The target is a VCBS repeat-containing protein from Streptomyces, possibly a single domain of it: MTTAYRGYAYVPSGGDLAEGLVARDSVGNLWYYDRQFAYGKPYATRAKVGGGWQIYNQLTAGADLNGDGRPDLLARDTSGVLWLYKGTGSATAPYATRVKVGAGWQIYNQLSLTGDLTDDGKADAIARDTSGVLWLYKGTGSTTAPFTTRTKIGSGWSIYNSVL

The starting design is a minibinder of 89 residues: DKELLKQLDEIKELFKKLQKKGLTKLEFKVFFFEIYKIYMQTSNKEVKKVVYERLEALKKVEAHFKVNKKGAAAKRMEKMMKELKKALQ

Modelled complex:
Amino acid sequence: MTTAYRGYAYVPSGGDLAEGLVARDSVGNLWYYDRQFAYGKPYATRAKVGGGWQIYNQLTAGADLNGDGRPDLLARDTSGVLWLYKGTGSATAPYATRVKVGAGWQIYNQLSLTGDLTDDGKADAIARDTSGVLWLYKGTGSTTAPFTTRTKIGSGWSIYNSVL
Amino acid sequence: DKELLKQLDEIKELFKKLQKKGLTKLEFKVFFFEIYKIYMQTSNKEVKKVVYERLEALKKVEAHFKVNKKGAAAKRMEKMMKELKKALQ
């Protein structure tokens, strides 16, 4: 059950922001990397988030879903249940205890936490179904009901599986 | 590296195909965020150069899609292009 997976995250500092990258290794450990390598430095510090992340078949991170100023992470398990991990702002313990978003997310072949696509000040997510239709899930700013009813963004997104 | 360059090529080809079909403003923003994700994954100068070229292409058509120049996507793109220009010197 080990799957290598690369995720994306950033941790705002409240001023000039340090953004980070989250990556899962082949044995299920999740790592947080400081964005400094994105400024041309070869390496930033990394912190082990924890083990056991192999239970998820998709991870996406990098946006603040609940408006607390800390980037969050979404993880879908193999039963199609989507979980929200709230960001803590700490590099050594970057995520809080998970909260269930809902079931039925197995219908999508890609999920991406994108930030504010709709210019309403709340982070959004997109999802592509197996027919190549791209769906918008507008953020609500709440962890208990983080997304509104989906709306269609467009079709024809099925040709390149690596896009998203 | 090589996988990221492949992803950039796939994004370019999909953009061209959807542009012929009629690209919406939200679809335009999605392409920006796809390129942004690659930007976040790379320290490779060649990959950064291709990312910059793709962002320049998107910026040229930005006004055509009526993207809010004060919106989050536009501000992020401008900051990223400034950082890339400095890094590629």

All structures and binding outcomes described here are computational estimates, and none has been measured.

The site is a largely nonpolar surface around target W157, I126, L134 and V163, with acidic E19 and D119 among its polar neighbors. Binder helix 1 lays L14 and L18 against target W157, while helix 2 meets the same ring with E27, V30 and F31 and continues toward target E19 and L21. Each candidate is made from the best design so far, called the parent, and compared with it.

Carrying E10H and K17E, the binder forms a predicted interaction as strong as the parent's. Histidine takes over both roles of the glutamate, resting on target Y160 and hydrogen bonding to S162, so position 10 appears not to need a negative charge. The new E17 only grazes target I159. Neither substitution is kept.

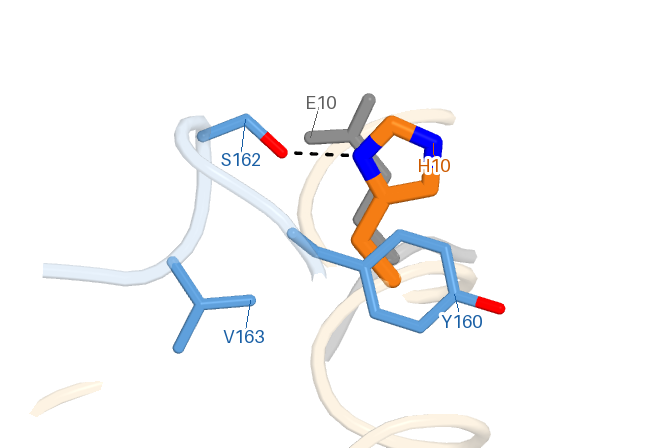
E10H beside target Y160, S162 and V163, with the old side chain in gray, the new one in orange and target residues in blue. The close-ups each come from a single predicted structure, whose polar contacts are dashed; the text counts only contacts that most of the models share.

For F31L with F33H, the model expects binding to hold. Leucine preserves the contact with target W157, while histidine leaves target L117 to lie against T114 and hydrogen bond to the L113 backbone. A nonpolar side chain at 31 and a flat ring at 33 may be enough. The parent stays.

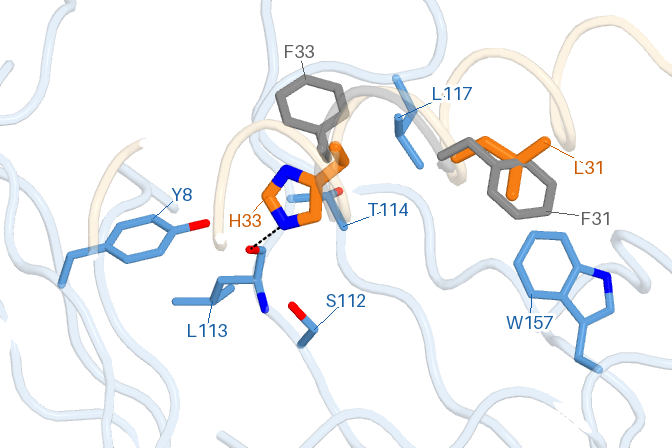
F31L and F33H with target L113, T114, L117 and W157.

Following M40I, the binder is predicted to bind more strongly. Methionine lies against target E19 alone, whereas isoleucine also reaches Y8 and L21. Its branched, less flexible side chain plausibly fits this patch more snugly. Nearby, binder F33 moves from target L117 to S112 and L113. This candidate becomes the parent.

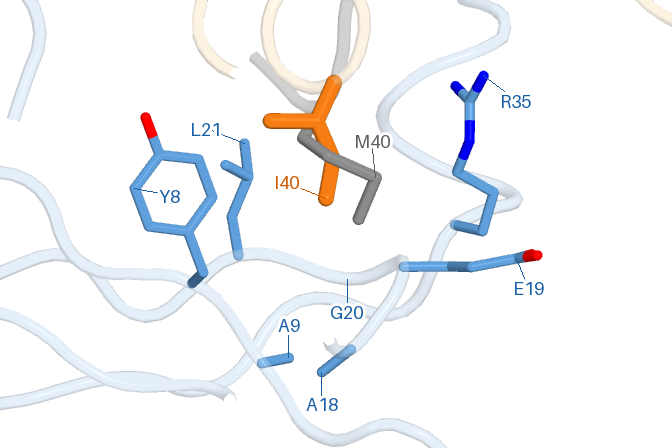
M40I among target Y8, E19, L21 and R35.

With K12R and E34M, the computed interaction is stronger than the parent's. Position 12 makes no lasting contact in either form. At 34, a hydrogen bond to target Y160 gives way to packing against W157, V163 and L164. Replacing a carboxylate, which is costly to bury, with a nonpolar chain is the likelier cause, although the pair is not separated. Both are carried forward.

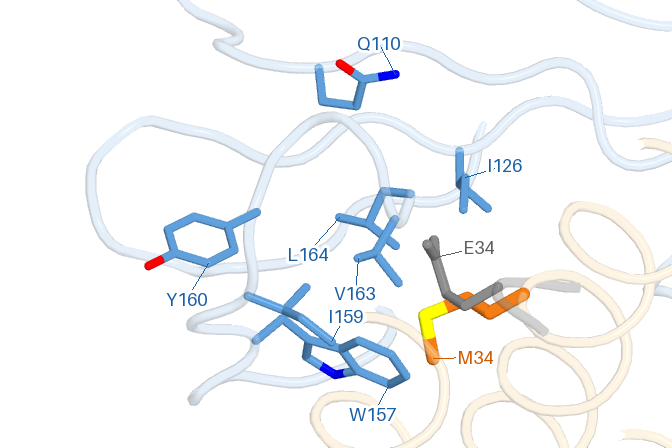
E34M with target W157, Y160, V163 and L164.

For F33L with Y39E, binding is expected to fall. The phenyl ring spans target Y8, S112, L113, T114 and I126, of which leucine retains only T114. Binder position 39 exchanges packing and a hydrogen bond with target R35 for a salt bridge. The charge pair probably cannot repay the surface lost at the two positions, and both substitutions are dropped.

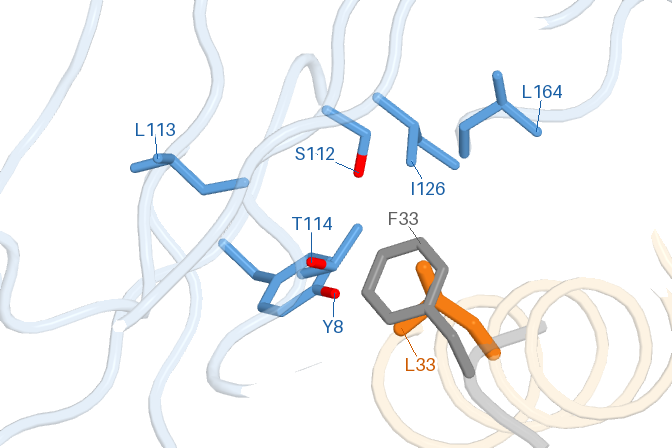
F33L with target Y8, S112, L113, T114 and I126.

Following K21S, the binder is modelled to bind as strongly as before. In this parent the helix 1 lysine only brushes target G156, so little seems to be lost when serine falls short of the target. The parent keeps K21.

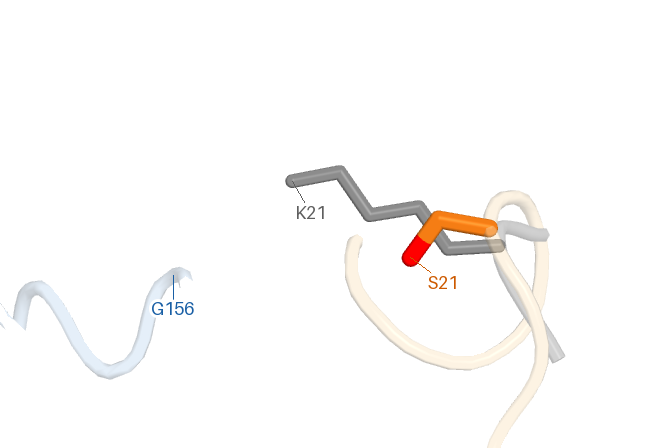
K21S near target G156.

Carrying Y36W and S43A, the candidate matches the parent in predicted strength. On helix 2, tyrosine's faint contact with target E19 is replaced by tryptophan packing against Y10. In the following loop, alanine loosens serine's contact with target G40. A gain and a loss may cancel, or both may be negligible. Neither is retained.

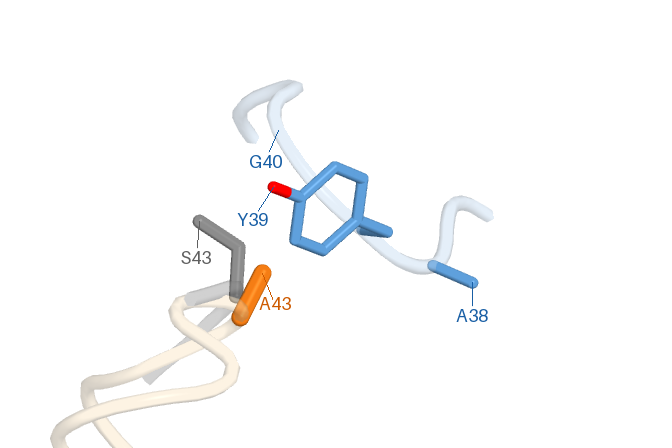
S43A beside target A38, Y39 and G40.

For V30W, the model expects binding to fall sharply. Valine sits against target L134 and W157. Tryptophan adds target I126 and L164, but the binder shifts, and its Q7 and E10 lose their packing on the target. The indole seems too large for this central position, gaining local contacts at the expense of the overall fit. Valine stays.

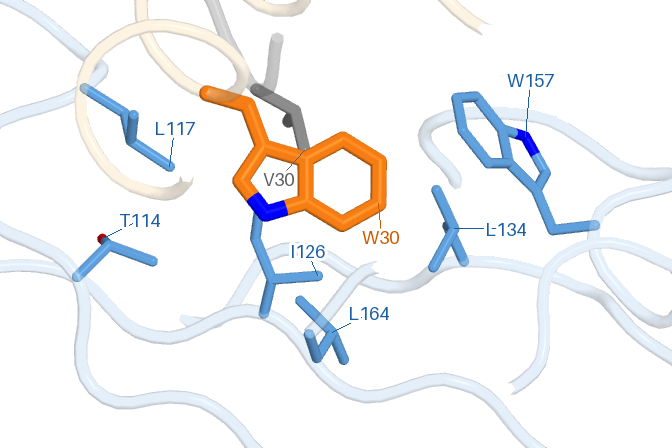
V30W among target I126, L134, W157 and L164.

Following M34Q and Y36F, predicted binding is weaker. Glutamine keeps target L164 but gives up W157 and V163, while phenylalanine at 36 finds target L17. Glutamine is close to methionine in size, which suggests that polarity at 34 is the difficulty, though Y36F may contribute. The parent is unchanged.

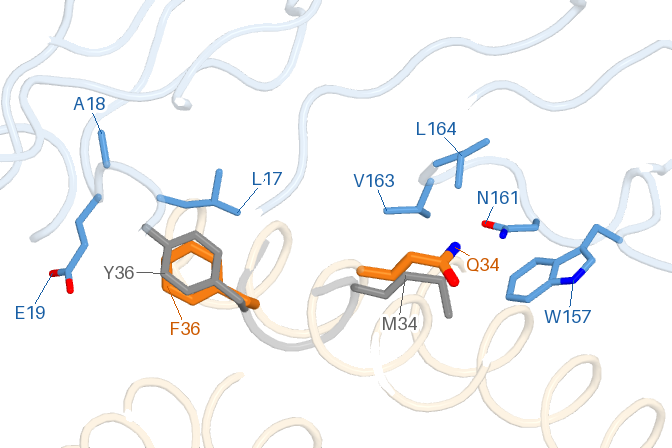
M34Q and Y36F with target L17, E19, W157, V163 and L164.

With R76M, the modelled interaction is weaker than the parent's. Arginine reaches from helix 4 to hydrogen bond with the backbone of target T114. Methionine has no side-chain donor and makes no lasting contact, so the loss of this polar reach may explain the decline. Arginine is retained.

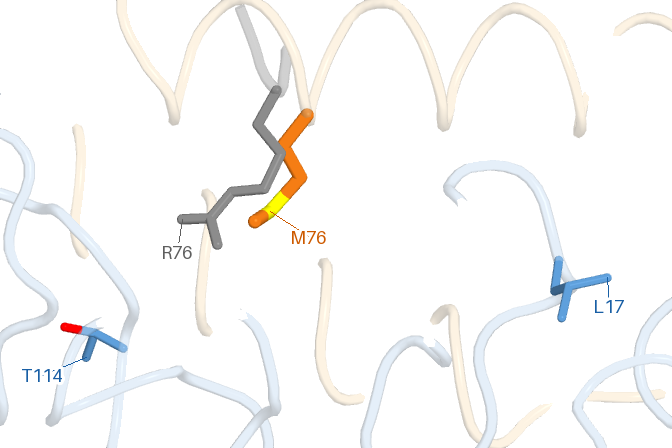
R76M near target L17 and T114.

For T24N with Y36W, binding is expected to rise. In the loop before helix 2, asparagine turns a glancing contact with target I153 into a hydrogen bond to its backbone. Tryptophan rests on target L17 and E19, where tyrosine scarcely reached E19. Y36W brought no net gain alongside S43A, which hints at a role for N24, but the ring sat differently there and the credit cannot be divided. Binder R76 loses its bond to target T114, so that particular bond appears dispensable. This candidate becomes the parent.

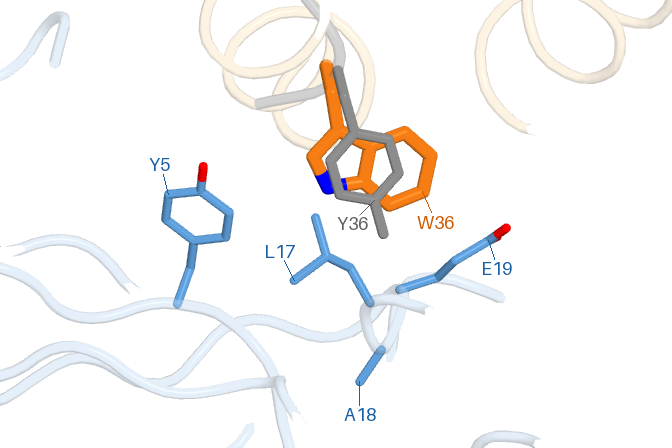
Y36W with target Y5, L17, A18 and E19.

Following L26F and W36S, the binder is predicted to bind far more weakly. Phenylalanine, near the start of helix 2, keeps target L117 and adds T118, whereas serine abandons target L17 and E19. Removal of the broad indole surface is the more visible loss, although extra bulk at 26 could also hurt. Both are discarded.

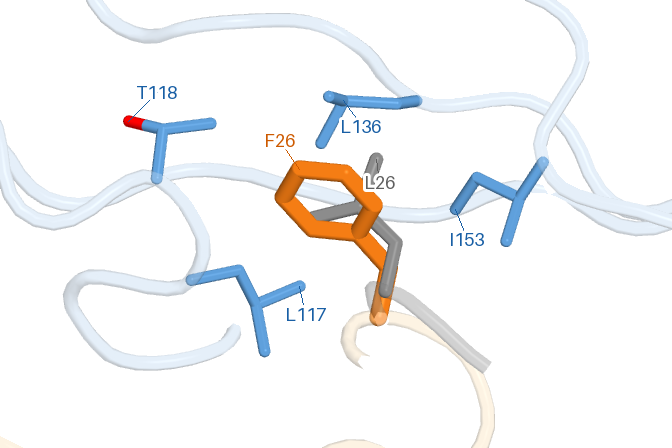
L26F with target L117, T118, L136 and I153.

Carrying Q41I, the binder forms a much weaker computed interaction than the parent. Glutamine only skims target L21 and Y43, and isoleucine only skims M1 and L21, so these contacts do not explain the size of the drop. The effect may be indirect, since binder I40 loses target L21 and R35, and binder W36 loses target E19. Q41 stays.

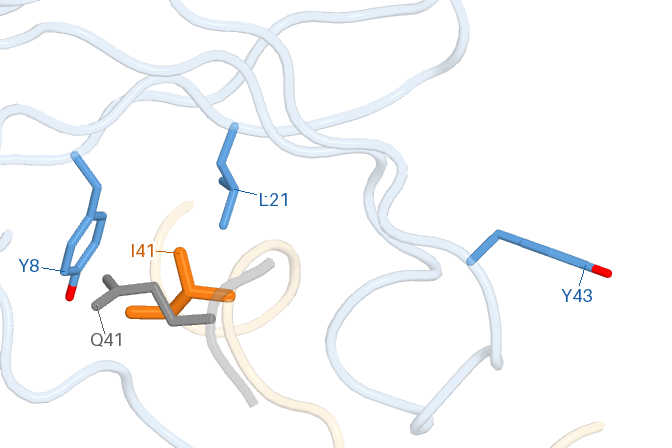
Q41I near target Y8, L21 and Y43.

For F33K with K37L, the model expects a steep fall in binding. Lysine at 33 makes only faint contact where the ring covered target S112, L113 and T114. Leucine at 37 loses touch with the target and cannot replace lysine's hydrogen bonds to the backbone of target S162 and L164. Putting charge at a packing position and removing a donor from a polar one could each be costly, and neither change is kept.

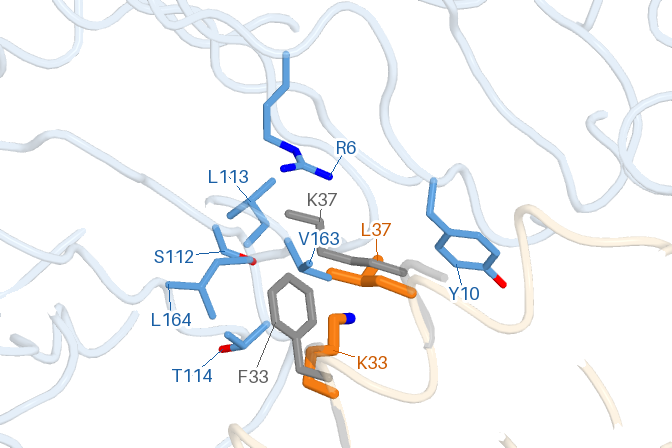
F33K and K37L with target S112, L113, T114, V163 and L164.

Following L14F and L18S, the binder is expected to bind more weakly. Phenylalanine keeps target W157 and I159 and adds G156 and Y160, but serine, one turn along helix 1, lets go of target G156 and W157. A larger residue at 14 apparently does not make up for the missing leucine, and may itself fit less well. Both leucines remain.

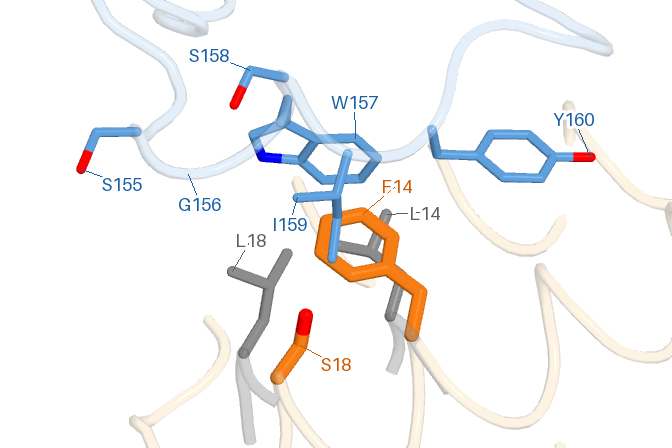
L14F and L18S along target G156, W157, I159 and Y160.

With F31D, the predicted interaction is far weaker than the parent's. Aspartate hardly reaches target W157, against which phenylalanine lay, and the binder shifts, pulling its L18 off target G156. Leucine was tolerated here in an earlier pair, so the likely requirement is nonpolar bulk, which a short charged side chain cannot supply. F31 is retained.

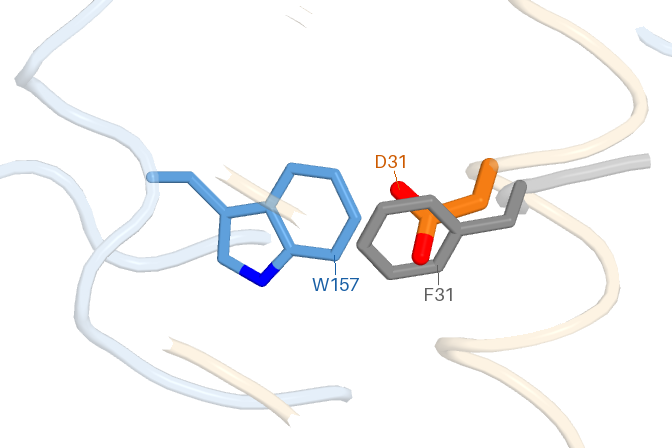
F31D beside target W157.

For K6M with N24F, computed binding falls. Position 6 on helix 1 has no lasting contact before or after. Phenylalanine at 24 merely grazes target I153 and cannot form asparagine's hydrogen bond to its backbone. This supports a role for that bond without isolating it, and the parent stands.

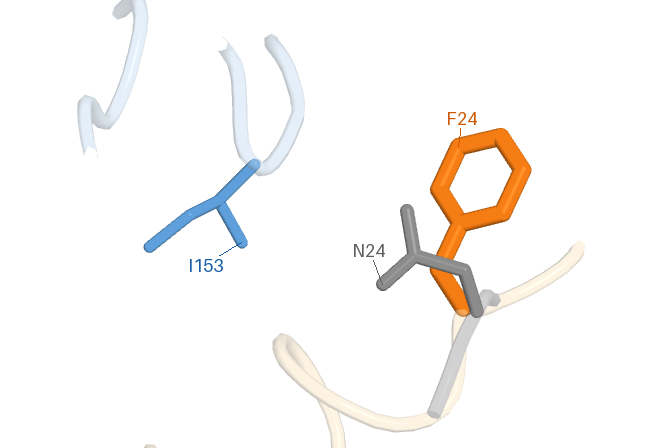
N24F beside target I153.

The best design carries K12R, T24N, E34M, Y36W and M40I, and is predicted to bind far more strongly than the starting design: DKELLKQLDEIRELFKKLQKKGLNKLEFKVFFFMIWKIYIQTSNKEVKKVVYERLEALKKVEAHFKVNKKGAAAKRMEKMMKELKKALQ

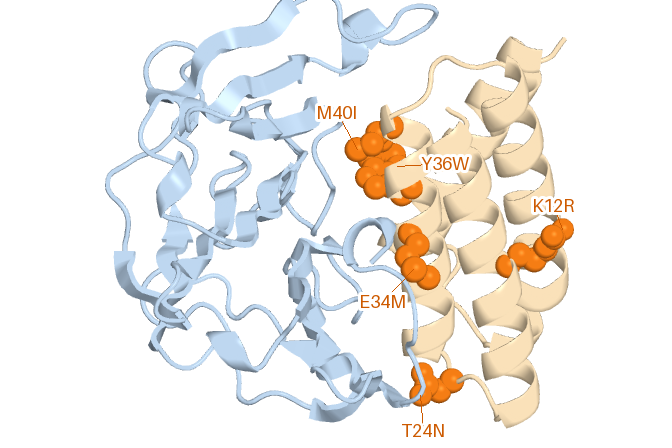
The final complex, with the target in pale blue, the binder in pale orange and the side chains that differ from the start as orange spheres.

The predictions favor a binder that surrounds target W157 with well-fitted nonpolar side chains: leucines at 14 and 18, compact valine at 30, phenylalanine or perhaps leucine at 31, and methionine at 34. Along helix 2, they favor a ring at 33 against target S112 to T114, tryptophan at 36 on target L17 and E19, and isoleucine at 40 beside target L21. Of the retained substitutions, only M40I shows its benefit alone.

Around this packing, the favored designs offer hydrogen bonds to the target backbone from N24 and K37, and keep Q41 and R76, whose value the final contacts do not reveal. Binder positions 10, 17 and 21 tolerate the replacements tried. The changes to avoid are great bulk at 30, an acid at 31, isoleucine at 41 and methionine at 76. Paired substitutions also argue against polar residues at 34, leucine or lysine at 33, serine at 18 or 36, and nonpolar replacements at 24 or 37.